The target is a bacterial methyltransferase of the TIGR04290 family. Its site is built mostly from loops, which present aromatic, aliphatic and proline side chains among a few charged groups.

Target sequence: MSTLRTLQSTGNPAGPLTQHIRALGPWFHNVRLPDGSQTAPDHPLGDFPACKWNALAPLLPQDMNGMEVLDIGCNAGFYSIELARRGARVMAVDHDPHYLAQAEWLVRQFGLSRRIALERADVYDLAGMRRQFDVVLFLGVMYHLRHPLLGLELAASVCRDTLVVQSLCMPGPAPGTPLPDPGYQGLPQLTGEGWPRMAFVEGELAGDPSNWWVPNPAALDAMIRSTGFAIAGCPETDSRVCKRTAEADAATSRLHKMLAALRSRPAQGHGIQSTVQ

The binder is a 70-residue minibinder that meets this site with its strands, loops and first helix.

Starting sequence: MSRRERRLRRLRRLLRRLRAESTRDGAVVEDVIEDDDGDAVRVAAFRSSGSIYVGVSYLGRIFIFPASPY

In silico complex, binder last:
């Protein structure tokens, strides 16, 4: 046998997993494989997203056997793998086939193919979803949507218990409680720092053209509450662990009524029927 | 020195520059570095409402962190 053990340095070891990791690059999620190699060991945010998971992990059940999870925008599947290792059955969705190829390969390396199902889907495809999930992850998706509140409402509508939200958010603290409803004399409050506000980004934000809406912290919280979920934890400034309340039934009913109206054809049009060839 | 250590050094340098340049809101100091694949990592230190923040833009994602111990 060679002295290959003595020739290896720190970092990713030489071998078949390291070569495959490189072939599937570039990686946004850093995942540590069973052999100790990492998919993105030099990630500019450090051990990402493990650093964010460390703050979130204590707020989720340690034993998730019998629980179902939806991971929206799963990327390479870091969170799906962590929750499946807790016993969850995970449906992981992403619109990007590059990330799904990474996730598929990682799921096999962990032997989790019977616990994690991968699908190519956009957030808005949840409008046709007939399933409910105990935990829904909505991480790093909302600010990329032209319709962020619709995306959030759809995620909430398929969530039985725990909704986890993370989004790019303007800096600053969130108010602890909702501000009082304004009257006409209170219209100047709508421009105040603590008022729920969303910034629309017409062009690029920090050199990236794929960002549409940036909430301030008050707006993130207010939009979540409007889905009938209560904020139960704040693991980081940009993240919320949210619990379903009885008010979510009414919010989901309003969403479903709107979706039904969008799908129906106007009965009162010009009497003209469309023809499809 | 690792790439992580070089990035941290550049970040500390950005924070020092920001503190030296202006105390007013709107002050920004920026840098762009590359990862192993040549993709840009855009880093900024900036003031907002009297506090200092760090922004990172990488592979289509943006994060903003407070610069003090939160």
């Amino acid at each position: 046998m060679s002295t290959l053990r003595t020739l290896q340095s720190t970092g990713n070891p030489a071998g078949p997993l390291t070569q495959h990791i490189r072939a599937l690059g570039p990686w946004f999620h850093n995942v540590r494989l069973p052999d100790g190699s990492q998919t993105a060991p030099d990630h500019p945010l450090g051990d990402f997203p493990a650093c964010k998971w460390n703050a979130l992990a204590p707020l989720l059940p340690q034993d998730m056997n019998g629980m179902e999870v939806l991971d929206i925008g799963c990327n390479a599947g870091f969170y799906s793998i962590e929750l499946a290792r807790r016993g969850a059955r995970v449906m992981a969705v992403d619109h990007d086939p590059h990330y799904l190829a990474q996730a598929e390969w990682l799921v096999r390396q962990f032997g989790l193919s019977r616990r994690i199902a991968l699908e190519r889907a956009d957030v808005y495809d949840l409008a046709g979803m007939r399933r409910q999930f105990d935990v829904v992850l909505f991480l790093g998706v909302m600010y990329h949507l032209r319709h962020p509140l619709l995306g959030l409402e759809l995620a909430a509508s398929v969530c039985r218990d725990t909704l986890v939200v993370q989004s790019l958010c303007m800096p600053g603290p969130a108010p602890g409680t909702p501000l009082p409803d304004p009257g006409y004399q209170g219209l100047p409050q709508l421009t105040g720092e603590g008022w729920p506000r969303m910034a629309f980004v017409e062009g690029e934000l920090a050199g990236d053209p794929s960002n549409w809406w940036v909430p301030n912290p008050a707006a993130l919280d207010a939009m979540i509450r409007s889905t009938g979920f209560a904020i139960a934890g704040c693991p980081e400034t940009d993240s919320r662990v949210c619990k379903r309340t009885a008010e979510a039934d009414a919010a989901t009913s309003r969403l479903h009524k709107m979706l039904a109206a969008l799908r129906s054809r106007p009965a009162q049009g010009h009497g003209i029927q469309s023809t499809v060839q | 020195m690792s790439r992580r250590e070089r990035r941290l050094r550049r970040l500390r340098r950005l924070l020092r520059r920001l503190r030296a340049e202006s105390t007013r809101d709107g002050a920004v100091v920026e840098d762009v570095i590359e990862d192993d694949d040549g993709d840009a990592v855009r880093v900024a230190a900036f003031r907002s409402s009297g506090s200092i923040y760090v922004g990172v833009s990488y592979l289509g994602r943006i994060f903003i962190f407070p610069a003090s111990p939160y």

All structures and binding effects described here are computed, not measured. Each mutant is compared with the parent sequence, meaning the best design up to that point.

## Mutant 1: two serines

S49L+S57W is predicted to weaken binding greatly. In the parent sequence, Ser49 hydrogen-bonds to target Glu193, and Ser57 to the backbone of target Ala206. The mutant cannot be placed reliably on the target, so crowding by the larger side chains is only a possible explanation.

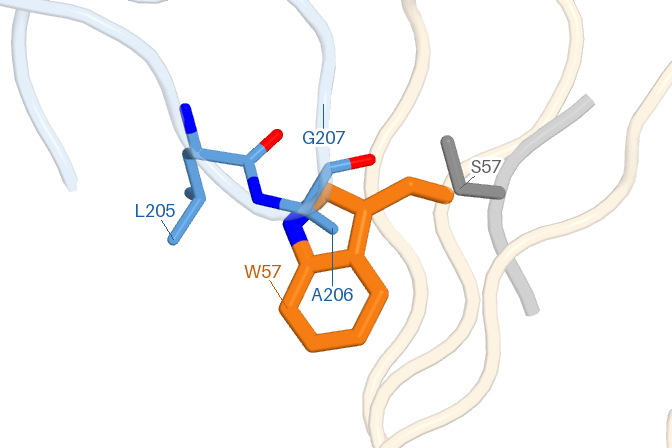
S57W overlaid on the parent's pose near target Leu205, Ala206 and Gly207, with the old side chain gray, the new one orange and target residues blue. The close-ups each come from a single predicted structure, whose polar contacts are dashed; only those that persist from model to model count as bonds in the text.

## Mutant 2: position 7

R7F is predicted to strengthen binding greatly and is carried forward. In the binder's helix, Arg7 hydrogen-bonds to the backbone of target Asp42, whereas Phe7 rests on target Pro44. Aromatic rings pair well with proline, which may seat the helix better: binder Arg3 now reaches both target residues, and binder Arg4 forms a backbone hydrogen bond with Asp42. Binder Asp36 also escapes that aspartate's like charge, although binder Ser57 loses its hydrogen bond.

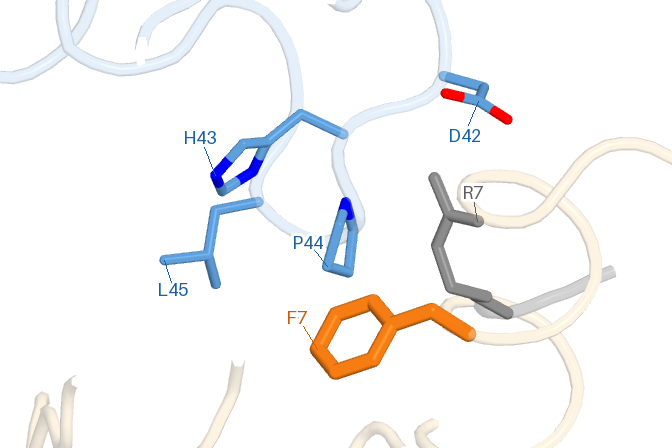
R7F beside target Asp42, His43, Pro44 and Leu45.

## Mutant 3: positions 59 and 63

L59H+F63N is computed to be strongly unfavorable. The parent's Leu59 and Phe63 both lie against target Phe28, and Phe63 also meets target Leu45 and Phe48. Poorer coverage of this nonpolar patch may be responsible, but the mutant has no dependable pose and neither edit can be singled out.

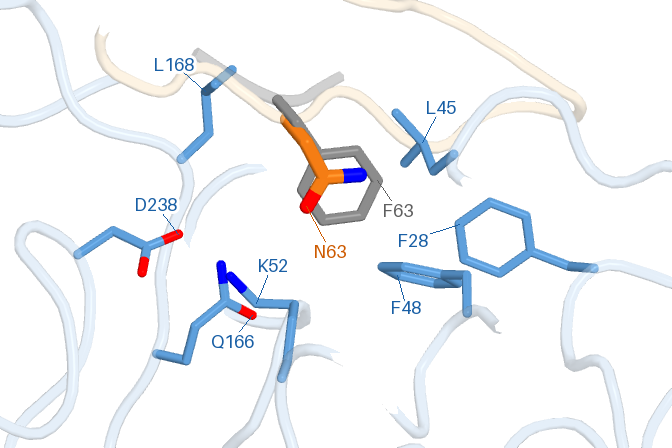
F63N among target Phe28, Leu45, Phe48 and Lys52.

## Mutant 4: positions 61 and 69

R61H+P69R is expected to help, and both edits join the parent sequence. Binder His61 keeps the arginine's contact with target Phe28 and adds a hydrogen bond to target Tyr99, as suits a ring with polar nitrogens. Binder Arg69 forms a salt bridge with target Glu236, where proline has no lasting partner. Either edit could supply the gain.

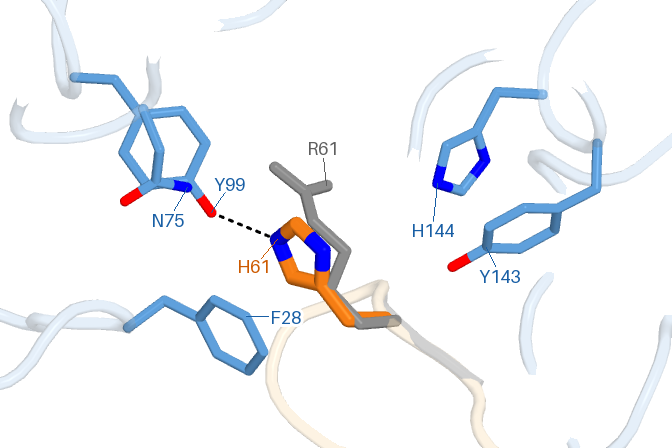
R61H with target Phe28, Tyr99, Tyr143 and His144.

## Mutant 5: an acidic loop

With D36E+D37E, predicted binding is essentially unchanged, so the parent sequence stays. Glutamate lengthens each side chain while keeping its charge, and neither loop position engages the target consistently before or after.

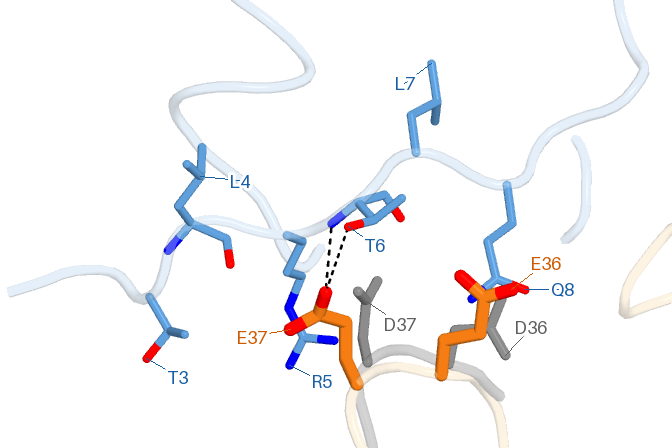
D36E+D37E shown with target residues Thr3 through Gln8.

## Mutant 6: the chain ends

The R3L+Y70F mutant is predicted to bind more tightly and becomes the parent sequence. Binder Leu3 keeps the contact with target Pro44 but gives up target Asp42. Binder Phe70 settles against target Leu45, which tyrosine only grazes. Better nonpolar packing plausibly outweighs the accompanying loss of binder Arg69's salt bridge, though each edit's share is unknown.

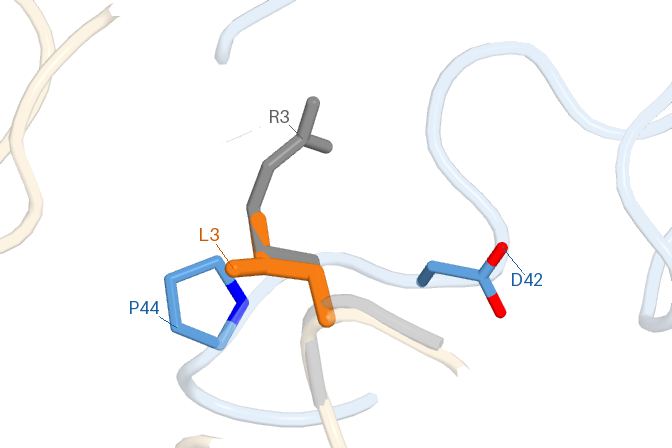
R3L next to target Asp42 and Pro44.

## Mutant 7: position 49

S49G is computed to be neutral and is not kept. Glycine removes this loop's hydrogen bond to target Glu193 and offers nothing in return. The bond appears dispensable, so its loss alone is unlikely to explain mutant 1.

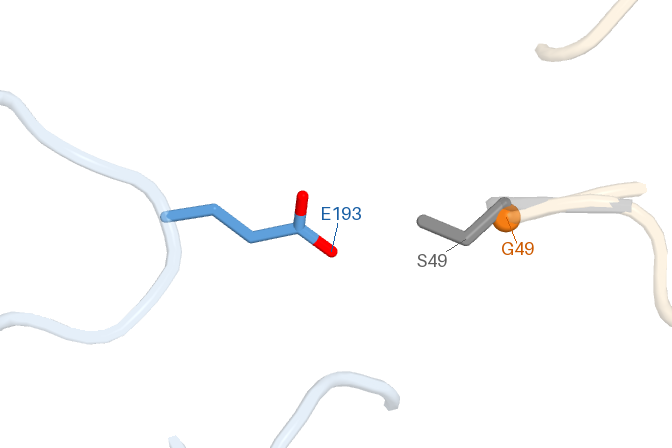
S49G opposite target Glu193.

## Mutant 8: leucine at position 63

F63L leaves predicted binding about the same. From the binder's fourth strand, Phe63 touches target Phe28, Leu45, Phe48 and Lys52, while leucine reaches only Phe48 and Lys52. Binder Ile64 also parts from target Met170. The full reach of the ring seems unnecessary, though the parent sequence retains it.

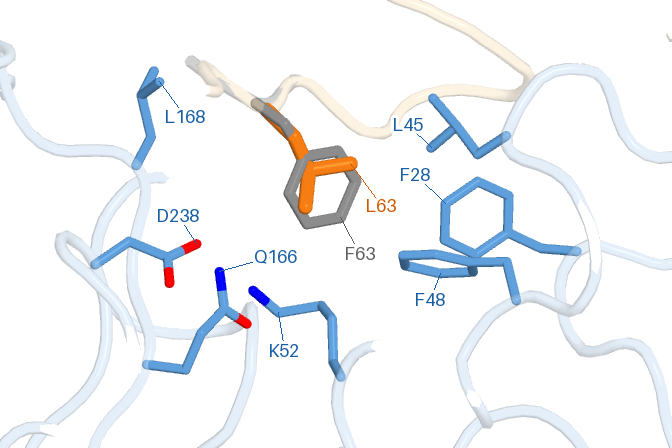
F63L surrounded by target Phe28, Leu45, Phe48 and Lys52.

## Mutant 9: positions 48 and 58

S48K+Y58T is expected to hurt severely. The parent's Ser48 sits against target Pro171, and its Tyr58 spans target Phe28, His43 and Pro44. Threonine may be too small to cover that surface, or lysine may fit poorly near Pro171. With no trustworthy model of the mutant complex, the cause remains open.

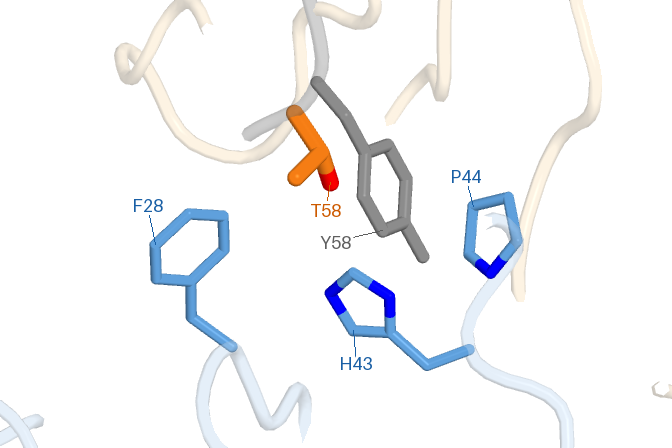
Y58T facing target Phe28, His43 and Pro44.

## Mutant 10: glutamine at position 63

F63Q makes little difference to predicted binding and is set aside. Of the phenylalanine's target partners, glutamine retains only Phe48. Binder Arg69 regains its salt bridge with target Glu236, while binder Ile64 loses target Met170. Tolerance of an amide here casts suspicion on L59H in mutant 3, although the shorter asparagine could behave differently.

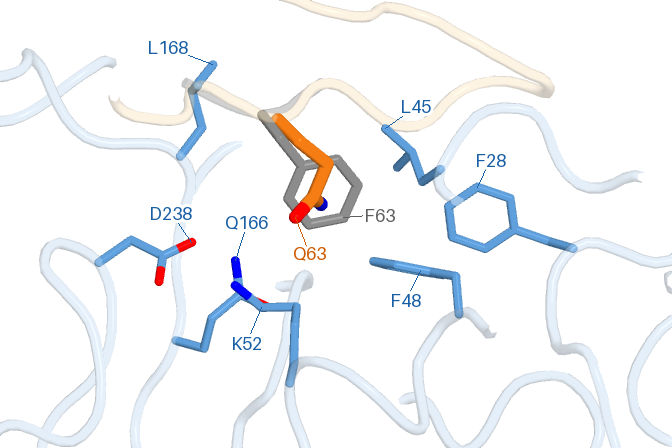
F63Q near target Phe28, Leu45, Phe48 and Lys52.

## Mutant 11: positions 65 and 69

F65M+R69K is expected neither to help nor to hurt, and the parent sequence stands. Binder Met65 only brushes target Leu45, where phenylalanine makes firm contact, and binder Ile64 loses target Met170. Binder Lys69 pairs with target Glu236, which the parent's arginine scarcely reaches. The losses and the gain may cancel, or all may be small.

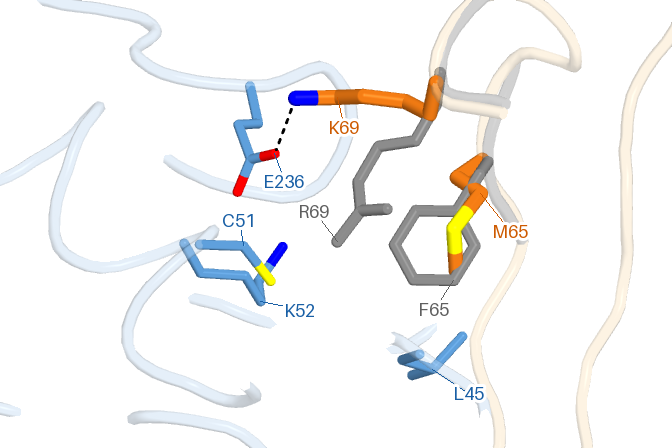
F65M+R69K with target Leu45, Cys51, Lys52 and Glu236.

## Mutant 12: positions 48 and 62

For S48A+I62L, predicted binding is roughly unchanged, and neither edit is kept. Binder Ala48 meets target Pro171 as serine does. Binder Leu62 preserves the backbone hydrogen bond to target Tyr143 and the packing against target Tyr143, Leu168 and Leu205, while trading Asp208 for Ala206 and Asn211. The parent's contacts from Arg42 to target Gly207 and from Ser57 to target Ala206, the latter having re-formed, both disappear.

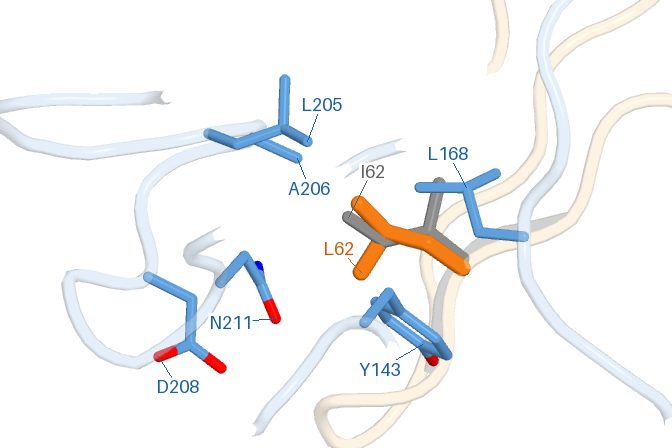
I62L among target Tyr143, Leu168, Leu205, Ala206, Asp208 and Asn211.

## Mutant 13: positions 39 and 63

D39R+F63Y is computed to be favorable, and both edits are carried forward. Binder Arg39 lies against target Pro26, where aspartate has no stable contact. Binder Tyr63 keeps target Phe28, Phe48 and Lys52 but releases Leu45, and binder Ile64 loses target Met170. Arginine's longer reach is a plausible source of the gain, but the paired edits cannot establish that.

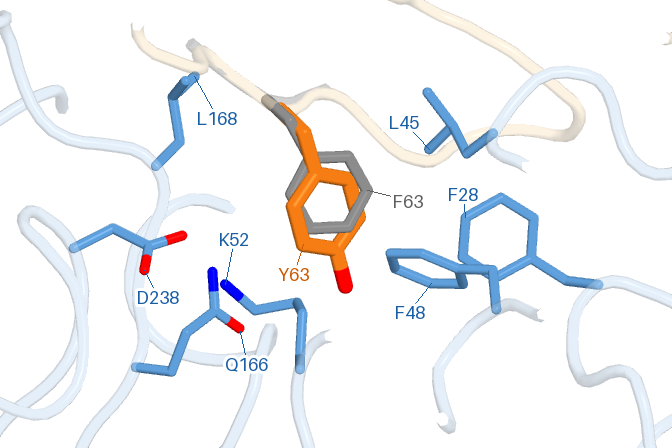
F63Y beside target Phe28, Leu45, Phe48 and Lys52.

## Mutant 14: positions 60 and 69

The G60R+R69K mutant is predicted to bind about as well as the parent sequence, which stays. Binder Gly60's backbone hydrogen bond to target His144 gives way to arginine's salt bridge with target Asp208 and hydrogen bond to target Ser210. Binder position 69 exchanges packing on target Cys51 for a salt bridge with target Glu236. Charged groups must shed water to pair, which may explain the lack of net gain.

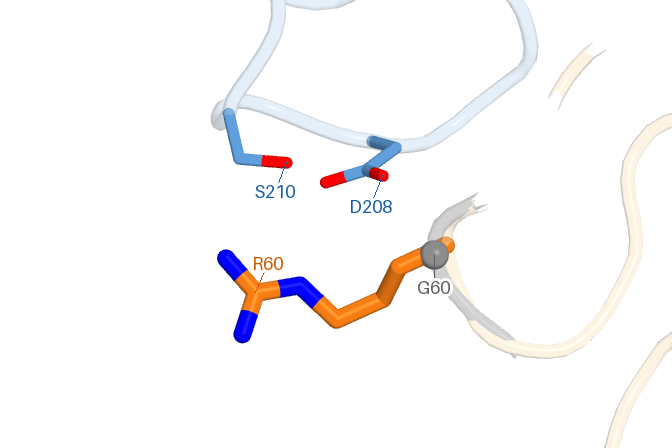
G60R near target Asp208 and Ser210.

## Mutant 15: positions 3 and 62

With L3R+I62L, predicted binding is reduced. Binder Arg3 touches target Asp42 as well as Pro44. Binder Leu62 keeps isoleucine's partners and adds target Ala206, while binder Arg42 and Ser57 again lose their contacts. Because I62L is tolerated in mutant 12, the loss of nonpolar Leu3 from the binder is the likelier cause, though it is not isolated.

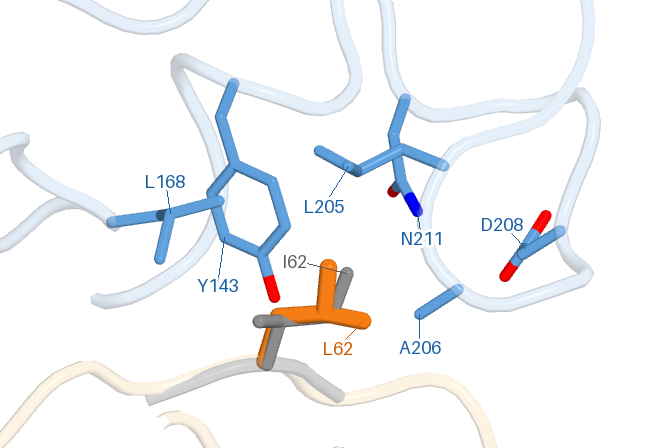
I62L with target Tyr143, Leu168, Leu205 and Ala206.

## Mutant 16: positions 48 and 62 revisited

S48A+I62L, now in a parent sequence carrying Arg39 and Tyr63, is again computed to be neutral and is not adopted. Binder Ala48 contacts target Pro171 more fully than serine does, and binder Leu62 adds target Ala206. Binder Arg42 shifts from target Gly207 to Ala206, and binder Ser57 loses its hydrogen bond. The contacts seem to rearrange without improving the fit.

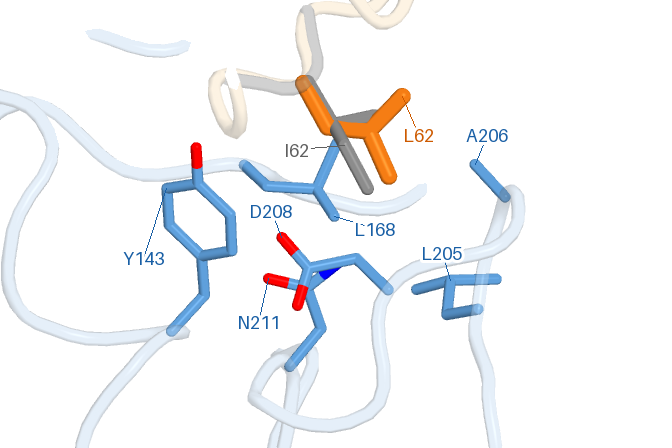
I62L alongside target Tyr143, Leu168, Leu205 and Ala206.

## Mutant 17: position 59

L59M has no appreciable effect on predicted binding and is not kept. In this binder loop, methionine preserves leucine's contacts with target Pro26 and Phe28 and extends to Trp27. Either nonpolar side chain appears adequate against these rings.

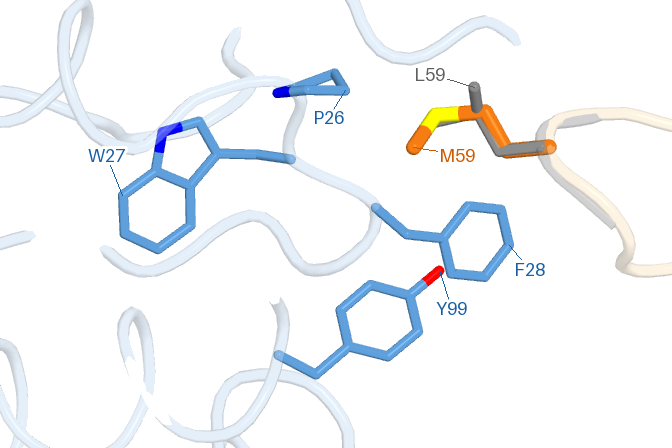
L59M near target Pro26, Trp27, Phe28 and Tyr99.

## What the target wants

The best design overall is mutant 13, which carries R3L+R7F+D39R+R61H+F63Y+P69R+Y70F and is predicted to bind far more tightly than the start, with a confidently modelled interface.

Final sequence: MSLRERFLRRLRRLLRRLRAESTRDGAVVEDVIEDDDGRAVRVAAFRSSGSIYVGVSYLGHIYIFPASRF

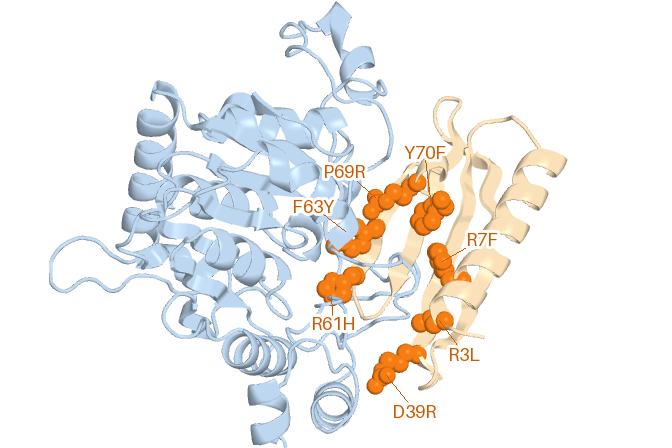
The whole final complex, with the target pale blue, the binder pale orange and side chains that differ from the start as orange spheres.

The predictions favor nonpolar coverage of target Phe28, Pro44 and Leu45. The clearest case is binder Phe7 against Pro44, a large gain from a single edit. Paired edits give less direct support to binder Leu3 on the same proline, Phe70 on target Leu45, and Tyr58 across target Phe28 and Pro44. Binder position 59 accepts leucine or methionine. Position 62 appears to accept isoleucine or leucine against target Leu168 and Leu205, with its backbone bonded to target Tyr143.

Around this core, the favored binder places His61 by target Tyr99, Arg39 by target Pro26 and Tyr63 by target Phe48, although position 63 also tolerates nonaromatic side chains. The hydrogen bond to target Glu193 looks optional, and salt bridges to target Asp208 or Glu236 bring no consistent predicted benefit.

The predictions disfavor the combinations that put bulky residues at binder positions 49 and 57, polar residues at both 59 and 63, lysine at 48 with a small side chain at 58, or arginine at 3 with leucine at 62.